Mutating a minibinder against a putative viral peptidase

The starting design is a helical minibinder of 70 residues. Its target is a putative peptidase from a viral metagenome, possibly a single domain of the full protein. All structures and outcomes described here come from computation, and none was measured in an experiment.

Target sequence: MSLKREEFACKGKDCCGGQVILDSIFFAMLSRARVMADVPFVINSGYRCPKHNFKEGSTSLNHVSGRAADIKAEDNYTRGRILFGLYRTGFTRVGISKEKGFIHCDTMDEMESCWLY

Starting design: KKFKFFLKELSDEDFEEAMKEMLEYAKEHGDENGVIIIKQMMETYKEMDDEEKKRFFAPKVLKELYNYLQ

The binder's second helix lies across the target, with N33, I36 and I37 against target I21, Q40 hydrogen bonded to target Q19 and Y47, and M41 touching target P50 and L61. Binder T44, M48, F56 and F57 gather around target F54. From the fourth helix, V61, E64 and L65 meet target L61, while Y68 reaches target S65 and R67. Each round makes one mutation in the parent, meaning the best design so far, and is judged against it.

1. F56Y adds a hydroxyl to a ring in the binder's third helix that rests on target F54 and the loop residues G57, S58 and T59. The prediction is that this probably makes no difference to binding, so the parent stays. Tyrosine touches the same residues, which suggests that the shared ring does the work.

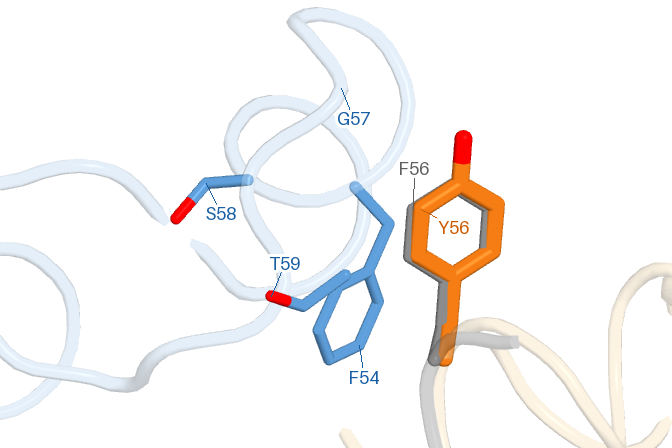
F56Y beside target F54, G57, S58 and T59, with the old side chain in gray, the new one in orange and target residues in blue. Only one of the repeated predictions is pictured each time, with dashes for its possible hydrogen bonds; the text goes by what most predictions agree on, which may be fewer bonds.

2. V61T changes a fourth-helix valine that sits against target L61. In this model, it appears to leave the binder no better or worse at binding the target, and valine is retained. Threonine still meets L61, probably because it has nearly the same branched shape, with a hydroxyl in place of one methyl group.

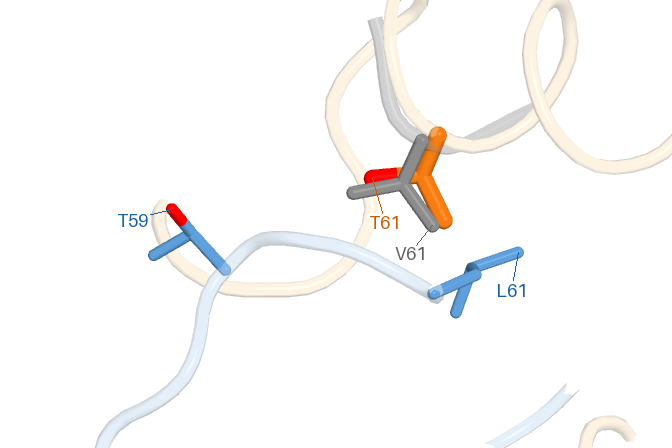
V61T with target T59 and L61.

3. F56T puts a small polar side chain in place of the ring covering target F54 and the adjoining loop. The variant's predicted affinity decreases, and it is dropped. T56 makes no lasting contact with the target, and elsewhere binder T44 loses target F54 and binder V61 loses target L61. The ring may therefore help seat other parts of the interface as well.

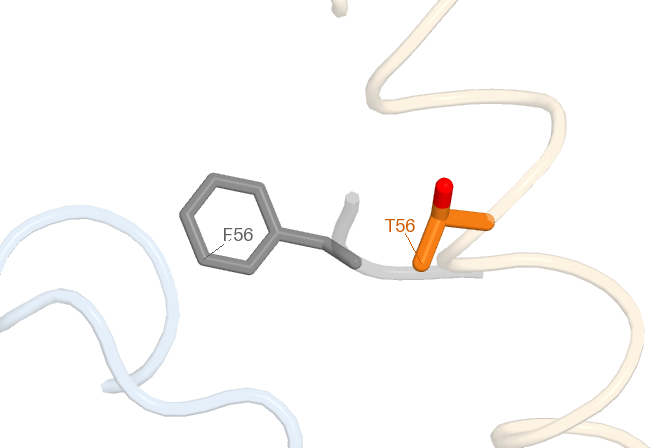
F56T, with the old binder laid onto the new pose and no target residue close enough to draw.

4. Y68R replaces the tyrosine near the binder's C terminus that lies against target S65 and R67. It is expected to make little difference to binding and is not kept. Arginine holds on to S65 but not R67, and binder L65 comes away from target L61. Those lost contacts seem to contribute little.

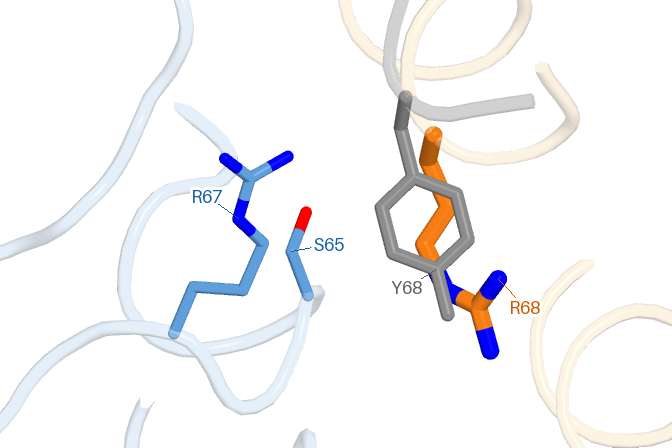
Y68R with target S65 and R67.

5. V61Q swaps the valine touching target L61 for a longer, polar residue. In this model, it appears to leave the binder worse at binding, so the parent stands. Glutamine only grazes target T59 and L61. Binder E52 gains contact with target F54, but binder T44 and F57 lose theirs, and binder E64 loses its hydrogen bond to the target L61 backbone. Since threonine is tolerated, length and shape are likelier causes than polarity alone.

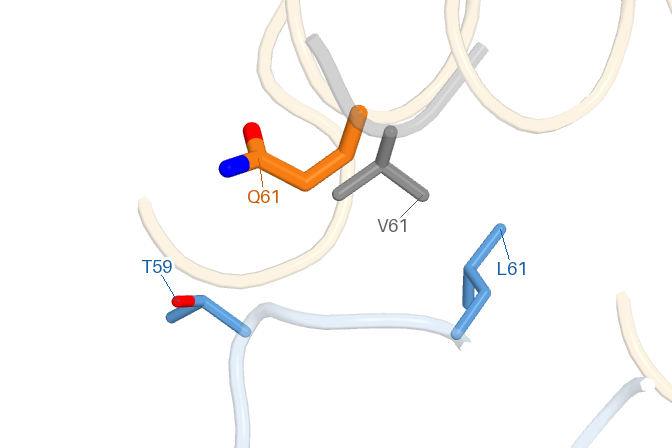
V61Q with target T59 and L61.

6. F56N substitutes a short amide for the ring that spans target F54 and G57 through T59. Predicted affinity falls sharply, and the variant is discarded. The computation finds no reliable placement for this binder, so its contacts cannot be described. As with threonine, the likely cause is the loss of a broad aromatic surface.

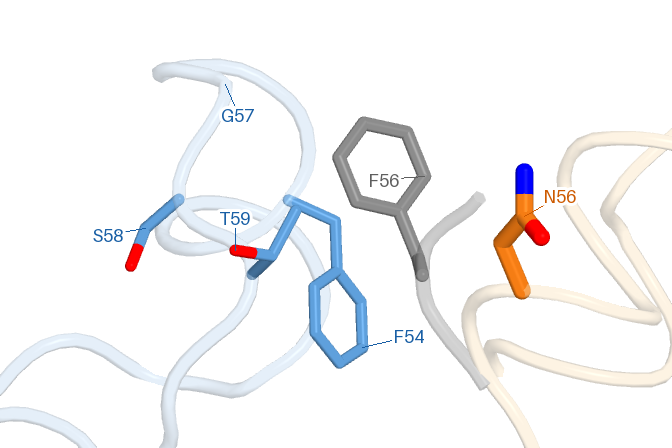
F56N laid onto the earlier design's pose, with target F54, G57, S58 and T59.

7. E47N removes a negative charge from the second helix, where the glutamate just brushes target K51. It probably leaves modelled binding unchanged, and E47 stays. Asparagine has no consistent partner on the target. Opposite charges can attract, but such a glancing pair is probably worth little when water competes for both.

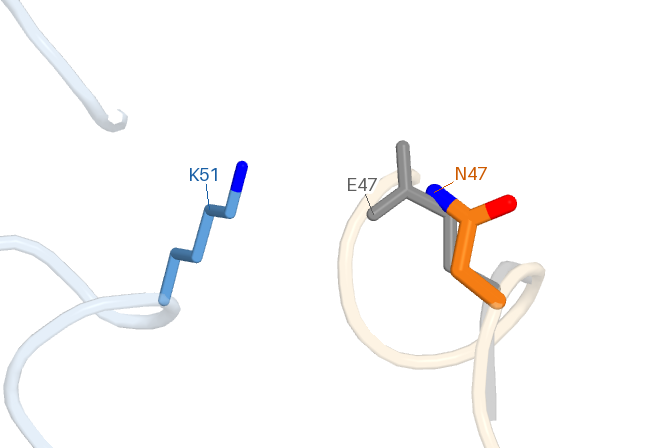
E47N with target K51.

8. E64Q neutralizes a fourth-helix glutamate that touches target S60 and L61, hydrogen bonds to the L61 backbone and lies close to target E110. In this model, it appears to leave the binder better at binding, and the variant becomes the parent. Glutamine keeps the packing and the backbone bond while adding hydrogen bonds to target N62 and E110. An amide is about the size of a carboxylate but can donate hydrogen bonds, so it plausibly turns a repulsion into an attraction without disturbing the fit.

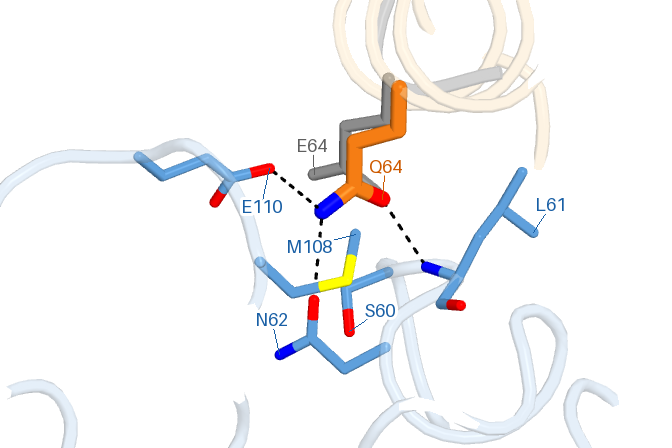
E64Q with target S60, L61, N62, M108 and E110.

9. R55K exchanges one positive residue for another in the third helix, where arginine skims target G57 and T59. Predicted affinity is maintained, and the parent keeps arginine. Lysine settles against T59, but this contact at the edge of the loop is apparently too minor to matter.

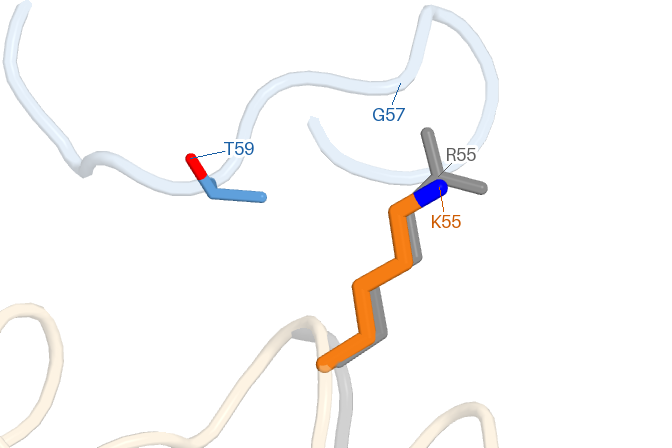
R55K with target G57 and T59.

10. N33D gives a negative charge to a second-helix position resting on target I21. The mutation is predicted to improve binding and is carried forward with E64Q. Aspartate touches I21 just as asparagine does, so the contacts do not explain the gain. Aspartate often stabilizes the start of a helix, which is one possible reason.

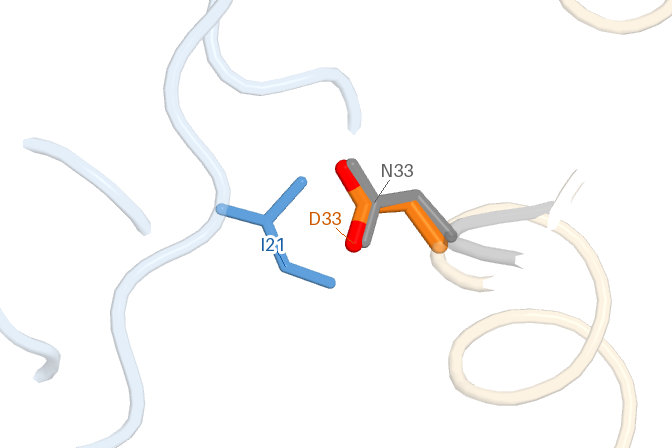
N33D with target I21.

11. F56Y returns, now in the parent carrying D33 and Q64, where phenylalanine still lies on target F54 and G57 through T59. The modelled binder appears no better or worse at binding, and F56 remains. Tyrosine again reproduces the contacts, supporting the idea that either ring suits this surface.

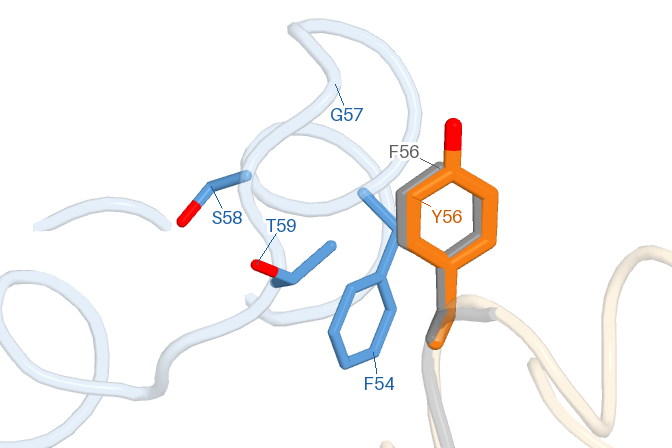
F56Y with target F54, G57, S58 and T59.

12. D31H replaces an aspartate in the loop before the binder's second helix that has no regular contact with the target. The variant's predicted affinity increases, making it the new parent. Histidine also stays clear of the target, and binder Q40 loses its hydrogen bond to target Y47. The contacts offer no explanation, though an indirect effect on loop shape or local charge is possible.

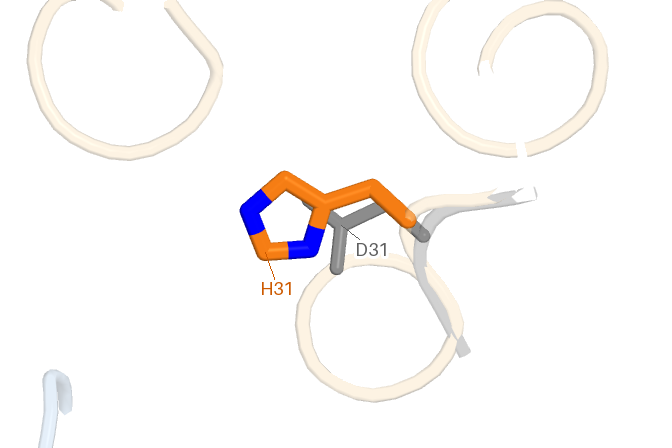
D31H, with no target residue close enough to draw.

13. E28K reverses the charge of a first-helix residue that does not engage the target. It probably has no effect on computed binding and is left behind. Lysine finds no partner on the target either. Simply making this region of the binder less negative does not seem sufficient to help.

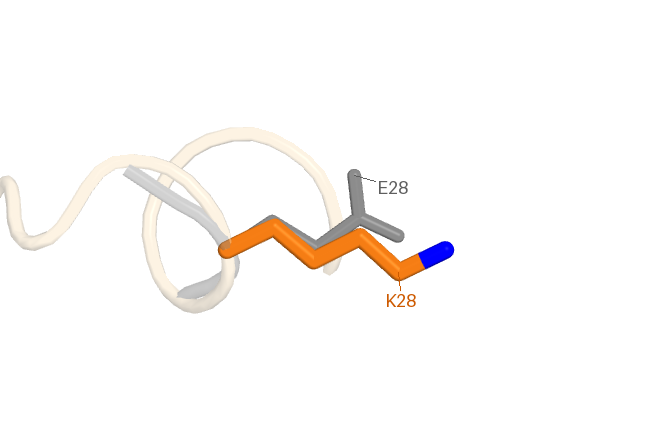
E28K, with no target residue near enough to show.

14. L65Y puts a large aromatic residue in the fourth helix, where leucine by now makes only slight contact with target L61. In this model, it appears to leave the binder far worse at binding, and it is rejected. Tyrosine does press on L61. Binder Q40 also regains its bond to target Y47, while binder T44 and Y68 reach target K51 and R67, respectively. However, binder M41 loses target L61. The ring may crowd the packing around that leucine, at a cost the added contacts cannot repay.

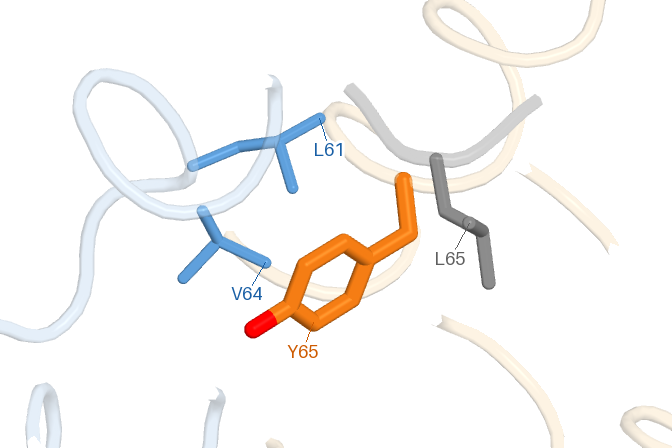
L65Y with target L61 and V64.

15. L65H tries a smaller, polar ring in place of the same leucine at the fringe of target L61. Predicted affinity decreases greatly, so leucine stays. Histidine lies against L61, and binder Q40 and Y68 again recover target Y47 and R67, but binder Q64 loses target S60. The two rings cost different contacts, so no single loss explains both results. Leucine may fit between the binder's helices in a way that neither flat ring can.

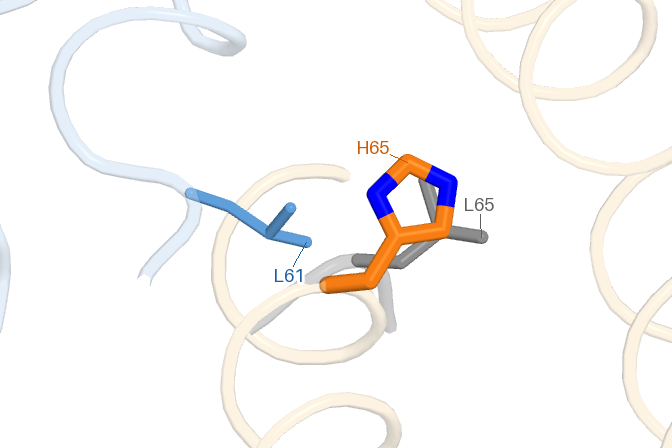
L65H with target L61.

16. R55T shortens and neutralizes the arginine that lightly touches target G57 and T59. It is expected to make no real difference to binding, and the parent is unchanged. Threonine keeps only a faint contact with T59. Together with the lysine result, this suggests that neither length nor charge matters much here.

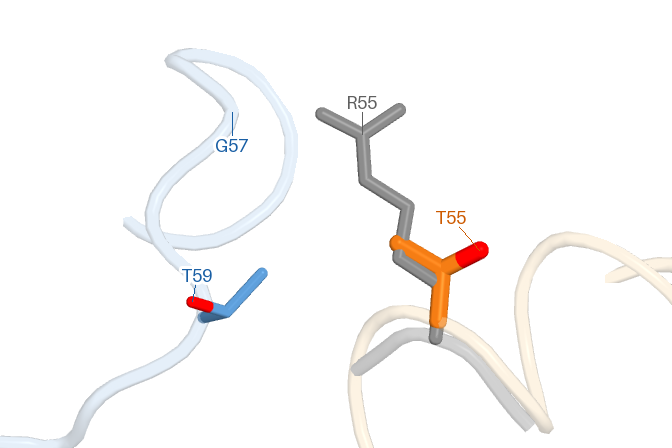
R55T with target G57 and T59.

17. L62I moves the branch point of a fourth-helix side chain that has no stable contact with the target. In this model, binding appears neither stronger nor weaker, and leucine is retained. Isoleucine likewise stays off the target and presumably fills a similar hydrophobic role within the binder.

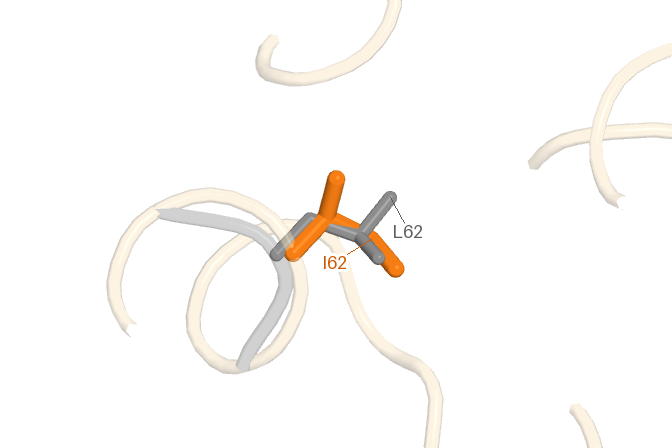
L62I, with no target residue close enough to draw.

The best design is the parent established in round 12, which carries D31H, N33D and E64Q. It is predicted to bind far better than the starting design, and its interface is modelled with confidence.

Final design: KKFKFFLKELSDEDFEEAMKEMLEYAKEHGHEDGVIIIKQMMETYKEMDDEEKKRFFAPKVLKQLYNYLQ

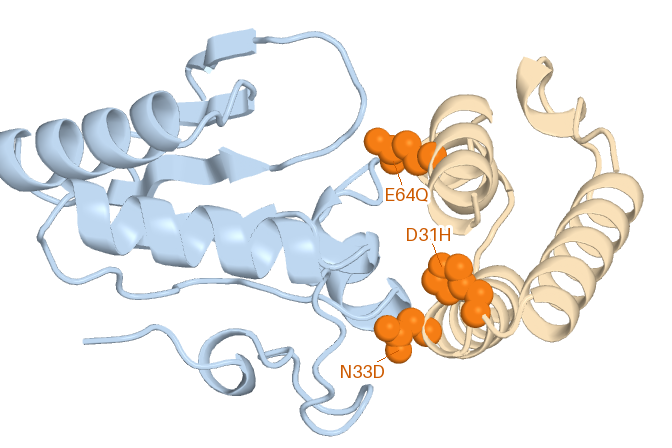
The whole final complex, with the target in pale blue, the binder in pale orange and the side chains changed by D31H, N33D and E64Q as orange spheres.

The predictions favor a binder that covers the target's hydrophobic I21, F54 and L61. Binder D33, I36 and I37 meet I21; binder T44, M48, F56 and F57 surround F54; and binder M41, V61 and Q64 enclose L61, with binder Q40 adding a hydrogen bond to target Q19. Many of these positions are never mutated, so their importance is inferred from structure alone.

Among the binder positions tested, 56 calls for an aromatic ring, either phenylalanine or tyrosine, and 61 for a compact residue such as valine or threonine. Position 64 does better with a neutral amide that can hydrogen bond to target N62 and E110, and 65 does best as leucine. Aspartate at 33 and histidine at 31 are also favored, for reasons the contacts leave open. Positions 28, 47, 55, 62 and 68 tolerate the substitutions tried without benefit. The predictions argue against small polar residues at 56, a long polar one at 61, a negative charge at 64 beside target E110, and tyrosine or histidine at 65, even though those rings add contacts.